User: What surface does this 64-residue minibinder cover on the bacterial phosphocarrier protein HPr?

Target: MVRETPNQAVVRKVLIPNEPGLHARPASVFVKLACKFDSEIWVGCNDDKVNGKSIIGLLTLAAGKGMQIAIEAEGKDAKIAVDALAALVEGNFEIT

Starting binder: SSGPSTPEGKEAYAAMVRRTYREERGDIIRANRRSRRPMSPGELAAELRDLYRDFLKALRIVFA

Model: It covers a mostly helical patch where target A24, I55, I56, G57, L59 and T60 offer largely nonpolar surface, bordered by polar S54 and acidic D48. The binder meets it with M16, T20, Y21 and E24 from helix 1, and L51, D54, K57 and I61 from helix 2. All structures and binding effects here are computed rather than measured. Each variant is compared with the parent, meaning the best design so far.

User: What happens with E24W and K57S in the binder?

Model: Binder E24 hydrogen-bonds to target S54 and the backbone of I55 and I56, while K57 forms a salt bridge with target D48 and rests against T60. The variant is expected to be a far weaker binder. It has no reliably predicted placement, plausibly because both helices lose their polar anchors.

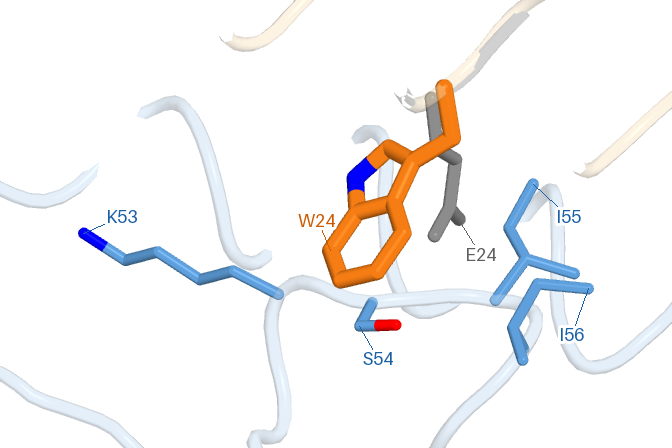
E24W overlaid on the parent's pose, with the old side chain gray, the new one orange, and target K53, S54, I55 and I56 blue. Here and below, any dashes link polar atoms that lie close in one sampled model; a bond that most other predictions lack is treated as absent in the text.

User: And E24F alone?

Model: This replaces the same hydrogen-bonding glutamate and keeps K57. The predicted loss is large, and the binding arrangement becomes uncertain. A carboxylate can accept hydrogen bonds from a serine and backbone amides, so a phenyl ring probably leaves those target groups unsatisfied.

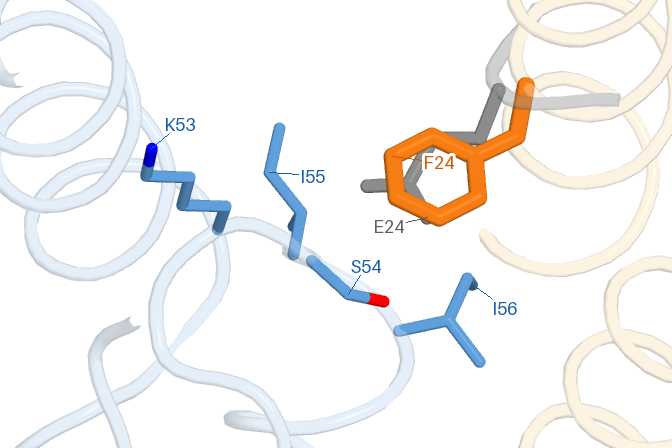
E24F overlaid on the parent's pose beside target K53, S54, I55 and I56.

User: What about G3Y with M16F?

Model: Binder G3, in a loop, has no consistent target contact, and M16 lies against target A24 and L59. The pair is favored by the calculation and becomes the parent. Y3 meets target H23, while F16 keeps methionine's partners and adds I55. Both rings probably bury more surface, though their contributions cannot be separated.

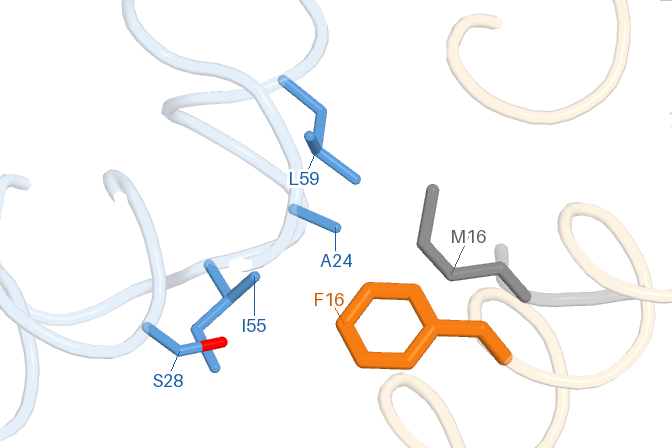
M16F among target A24, S28, I55 and L59.

User: How do Y3L and A58Y fare?

Model: Binder Y3 sits against target H23, and A58, on helix 2, grazes target I56 and T60. This variant is predicted to bind more weakly. Y58 reaches target L59 and T60, but L3 finds no lasting partner and F16 loses target I55. The added packing apparently fails to repay those losses.

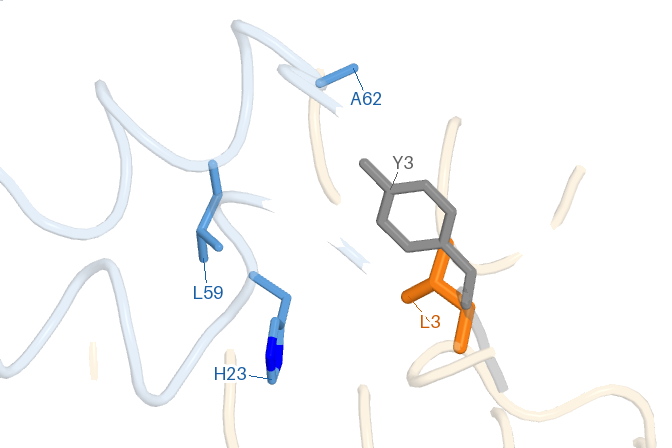
Y3L with target H23, L59 and A62.

User: What of T20F, D54S and I61V together?

Model: In this parent, binder T20 contacts target I55 and I56, D54 contacts T60, and I61 just brushes L59. The combination is strongly disfavored by the calculation. No dependable complex emerges. Phenylalanine may be too large for threonine's space, but any of the substitutions could be responsible.

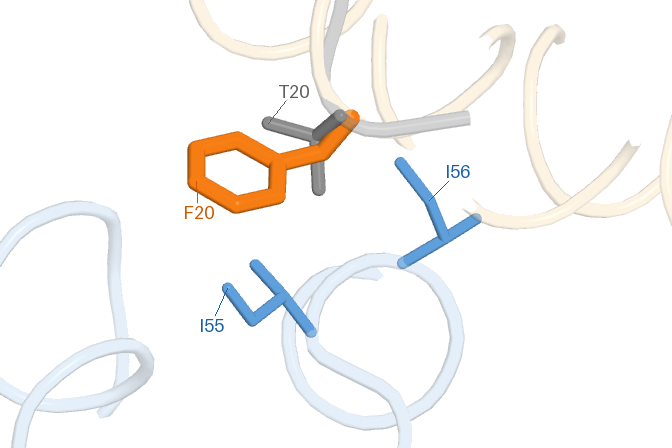
T20F beside target I55 and I56.

User: What does Y13E do?

Model: Binder Y13, on helix 1, only skims target L59. The substitution brings a predicted gain and is carried forward. E13 hydrogen-bonds to target H23, although the benefit could come from removing a poorly placed aromatic ring rather than from that bond.

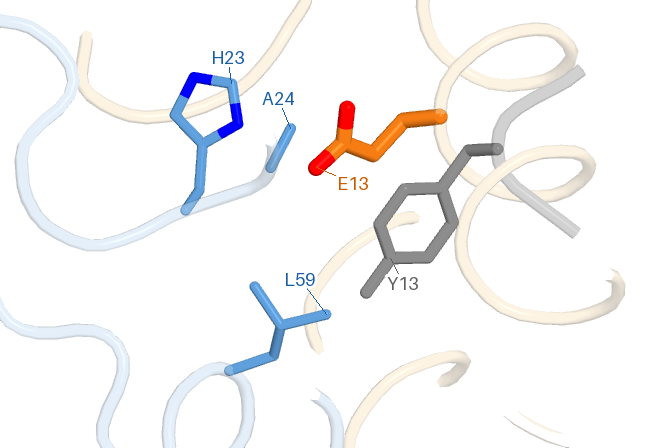
Y13E near target H23, A24 and L59.

User: And V17I?

Model: Binder V17, also on helix 1, lightly touches target I56 and L59. Predicted binding is about the same, so the parent stays. The extra methyl group lets I17 pack against target L59, apparently adding too little to matter.

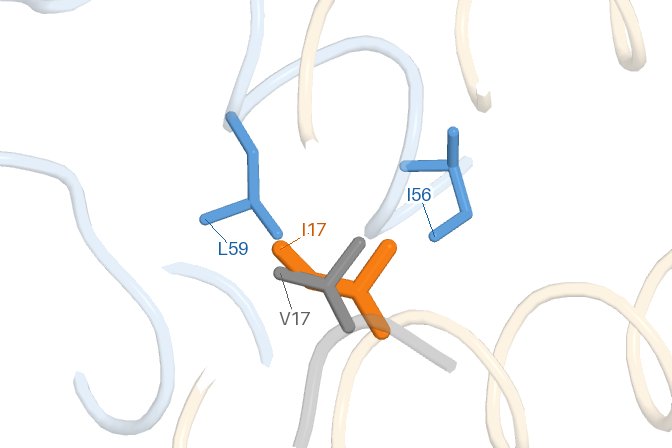
V17I next to target I56 and L59.

User: How about S2Y with E24Q?

Model: Binder S2, in the loop, grazes target P20, and E24 holds target S54 and the adjoining backbone. The variant is expected to be a weaker binder. Y2 reaches target H23, and Q24 keeps the hydrogen bonds but stops packing against I55. A neutral amide may accept those bonds less strongly than a carboxylate, though S2Y could also contribute.

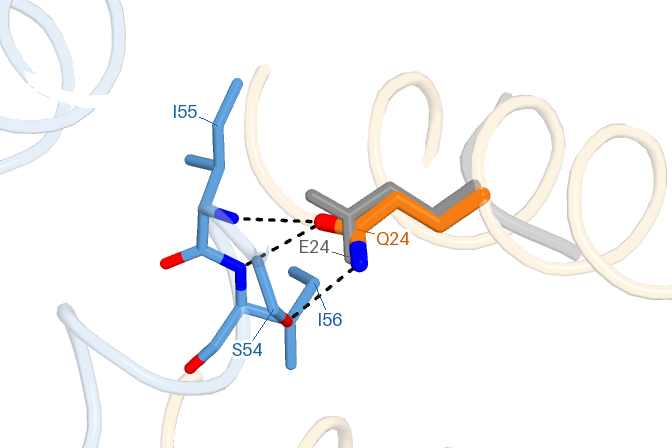
E24Q with target S54, I55 and I56.

User: What comes of S2P and E13M?

Model: Binder S2 lies at the fringe of target P20, and E13 bonds to target H23. The calculation finds little difference, and the parent is kept. P2 packs against target P20 and A62, and M13 against H23, A24 and L59. Binder Y3 gains a hydrogen bond to the target's L59 backbone, while E24 loses its bond to I56. These changes may cancel.

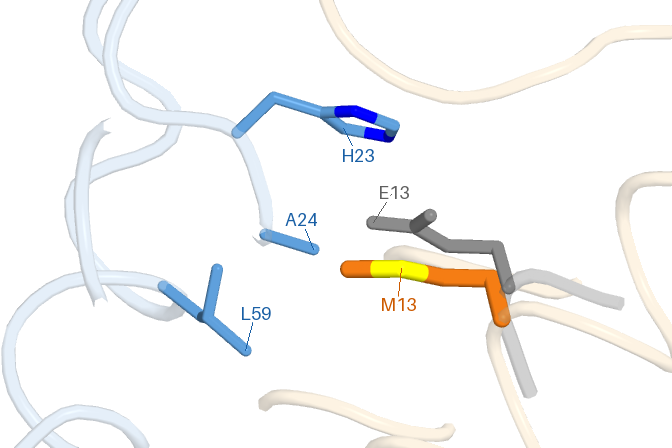
E13M among target H23, A24 and L59.

User: And D54F with I61R?

Model: Binder D54 and I61 both lean on target T60, and I61 also meets A62. There is a large predicted loss. Without a trustworthy pose the cause is unclear, but a bulky ring and a new charge may fit poorly around target T60.

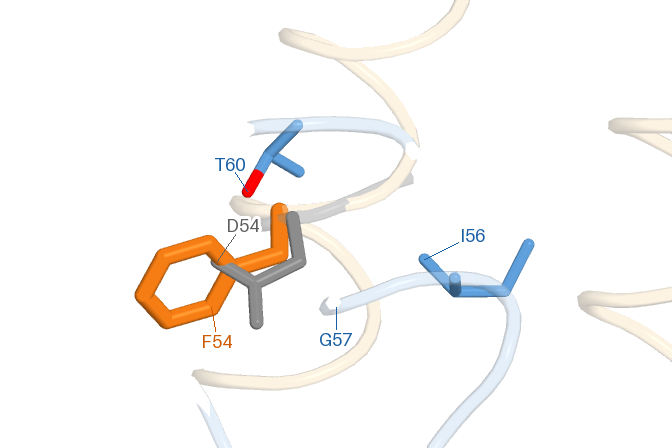
D54F overlaid on the parent's pose near target I56, G57 and T60.

User: What happens with E13L and K57R?

Model: Binder E13 hydrogen-bonds to target H23, while K57 pairs with target D48 and touches T60. The variant is disfavored by the calculation. R57 keeps both of lysine's contacts, but L13 has no steady partner and binder Y3 loses target H23. Loosening around that histidine is a plausible cause, though arginine may share the blame.

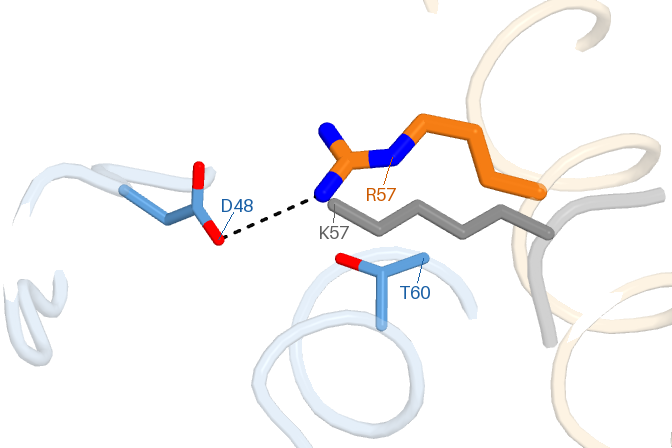
K57R with target D48 and T60.

User: How do Y3Q and A58G compare with the parent?

Model: Binder Y3 rests on target H23, and A58 now rests on target L59. The variant is predicted to bind far more weakly. Q3 makes no persistent contact, and G58 scarcely reaches target T60. Lost packing probably matters, and glycine may also destabilize helix 2.

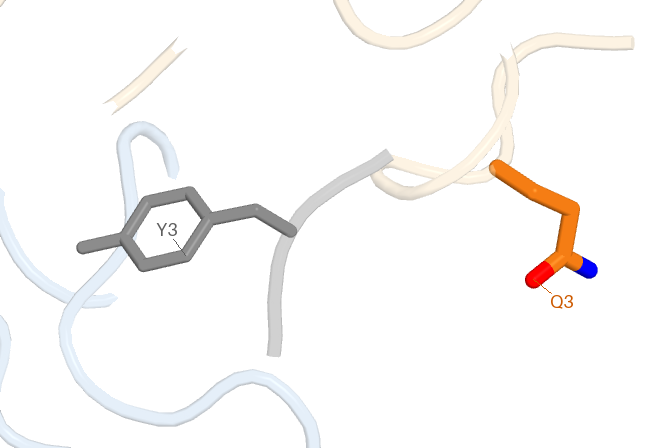
Y3Q with the parent overlaid on the new pose and no target residue close enough to draw.

User: What about L51W?

Model: Binder L51 sits against target I56. This variant is expected to be a much weaker binder. It cannot be placed with confidence, which suggests that tryptophan overfills a space suited to leucine.

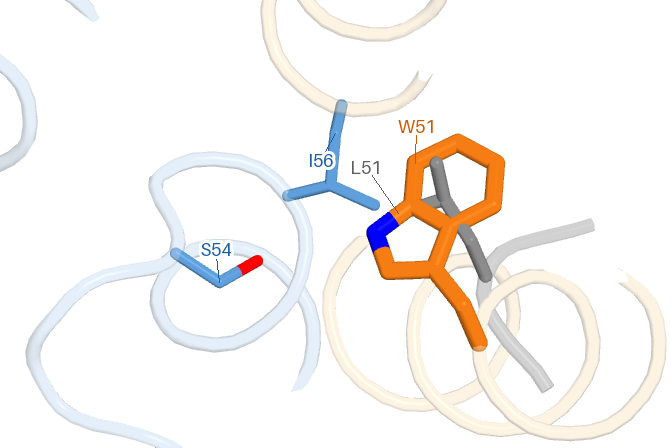
L51W overlaid on the parent's pose beside target S54 and I56.

User: And S2L?

Model: Binder S2 has only a glancing contact with target P20. Predicted binding is essentially unchanged, so serine stays. L2 settles on no target residue, so its nonpolar side chain probably has nothing to cover.

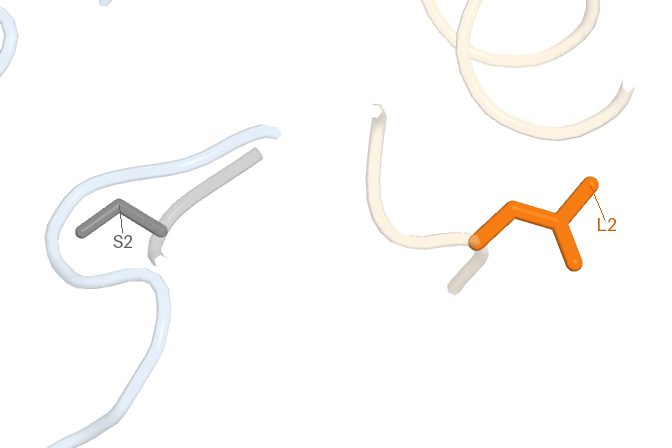
S2L with the parent overlaid on the new pose and no target residue within drawing range.

User: What do L51V and F55W do together?

Model: Binder L51 packs against target I56, which F55, a turn further along helix 2, just brushes. The pair is strongly disfavored by the calculation, with no reliable bound arrangement. Valine may fall short of target I56, or tryptophan may crowd it.

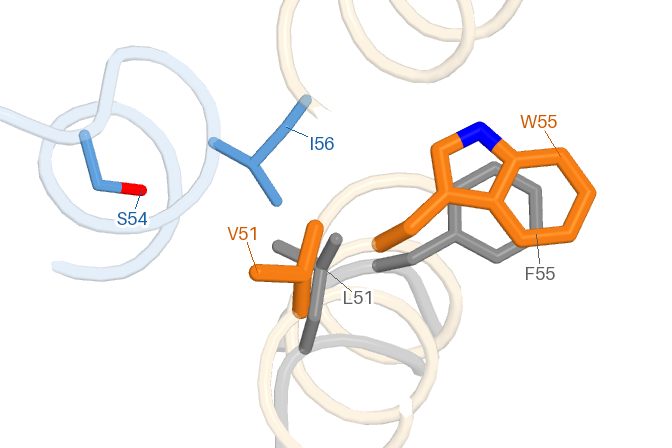
L51V and F55W near target S54 and I56.

User: How does E13R fare?

Model: It reverses the charge of the binder residue bonded to target H23. The calculation rates it about level with the parent, which is retained. R13 has no regular contact, and binder E24 loses its bond to the target's I56 backbone. The contacts do not explain the tie, but it suggests that position 13 needs neither a negative charge nor the histidine bond.

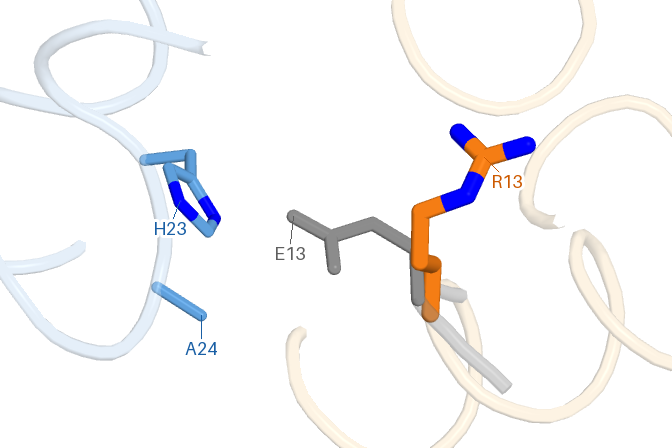
E13R beside target H23 and A24.

User: What about S2G?

Model: This removes the binder side chain that skims target P20. There is no appreciable predicted change, and the parent stands. G2 only grazes target E19, P20 and H23, consistent with a position that contributes little.

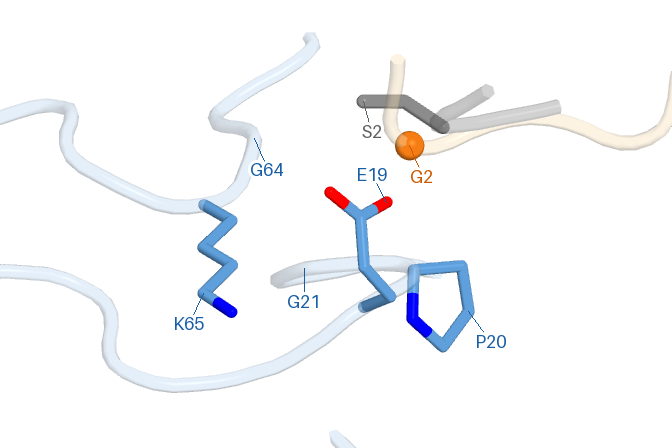
S2G near target E19, P20, G21, G64 and K65.

User: What happens with E47A, D50G and D54Q?

Model: All lie on binder helix 2, where E47 and D50 make no sustained target contact and D54 touches target T60. The variant is predicted to bind more tightly and becomes the parent. A47 and G50 remain without partners, Q54 still touches T60, and binder E13 gains a hydrogen bond to the target's A24 backbone. Removing negative charges may ease repulsion from target D48, but no single substitution can be credited.

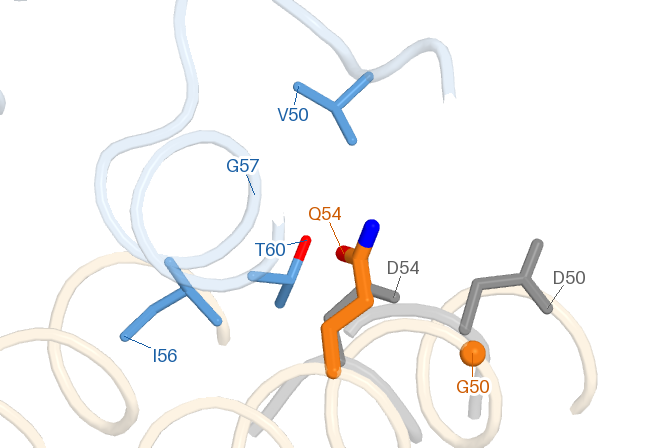
D54Q and D50G with target V50, I56, G57 and T60.

User: And Q54H?

Model: Binder Q54 lies against target T60. The substitution gives a large predicted loss. H54 still meets T60, while binder E13 loses its bond to target A24. Those contacts hardly explain so large an effect; perhaps a rigid ring fits less well than flexible glutamine.

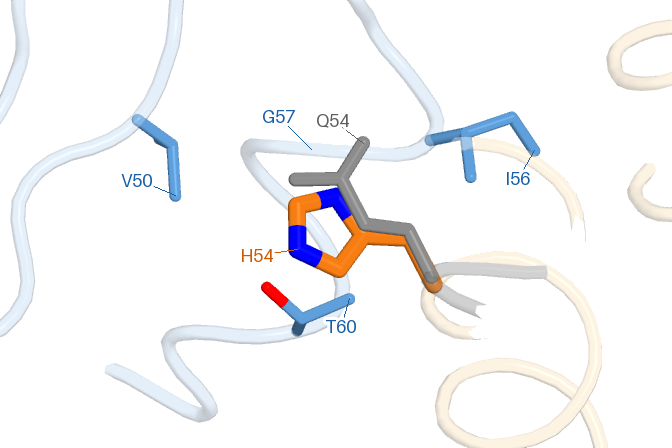
Q54H with target V50, I56, G57 and T60.

User: Which design ranks highest overall?

Model: The one carrying G3Y, Y13E, M16F, E47A, D50G and D54Q. It has a confidently modelled interface and is expected to be a far stronger binder than the starting design.

Its sequence: SSYPSTPEGKEAEAAFVRRTYREERGDIIRANRRSRRPMSPGELAAALRGLYRQFLKALRIVFA

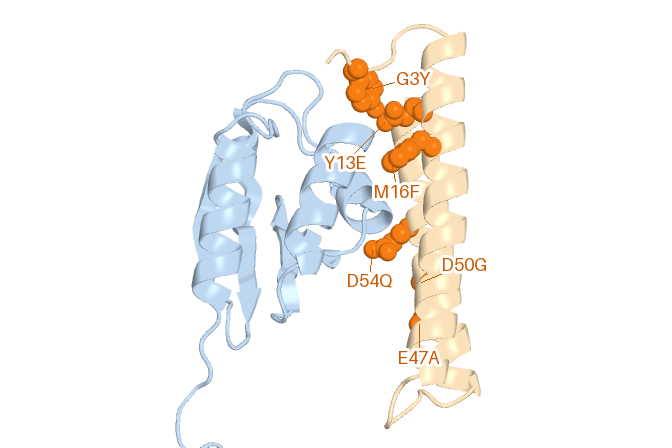
The whole final complex, with the target pale blue, the binder pale orange, and side chains that differ from the start as orange spheres.

User: What does this target want from a binder?

Model: The predictions favor a glutamate at binder position 24, accepting hydrogen bonds from target S54 and the backbone of I55 and I56. Around it they favor closely fitted packing, with binder T20, Y21 and L51 against target I56. Aromatic side chains appear to suit binder positions 3 and 16, with Y3 on target P20 and H23 and F16 on target A24 and I55. Along a less acidic helix 2, binder Q54, K57 and nonpolar I61 surround target T60, and the lysine pairs with target D48.

Binder position 2 tolerates several side chains, 17 accepts valine or isoleucine, and 13 accepts long, flexible residues of either charge. The predictions argue most clearly against aromatic rings at binder positions 24, 51 and 54. Enlarging T20, shortening L51, replacing Y3 and putting glycine at 58 are also suspect, though that evidence comes only from combined substitutions.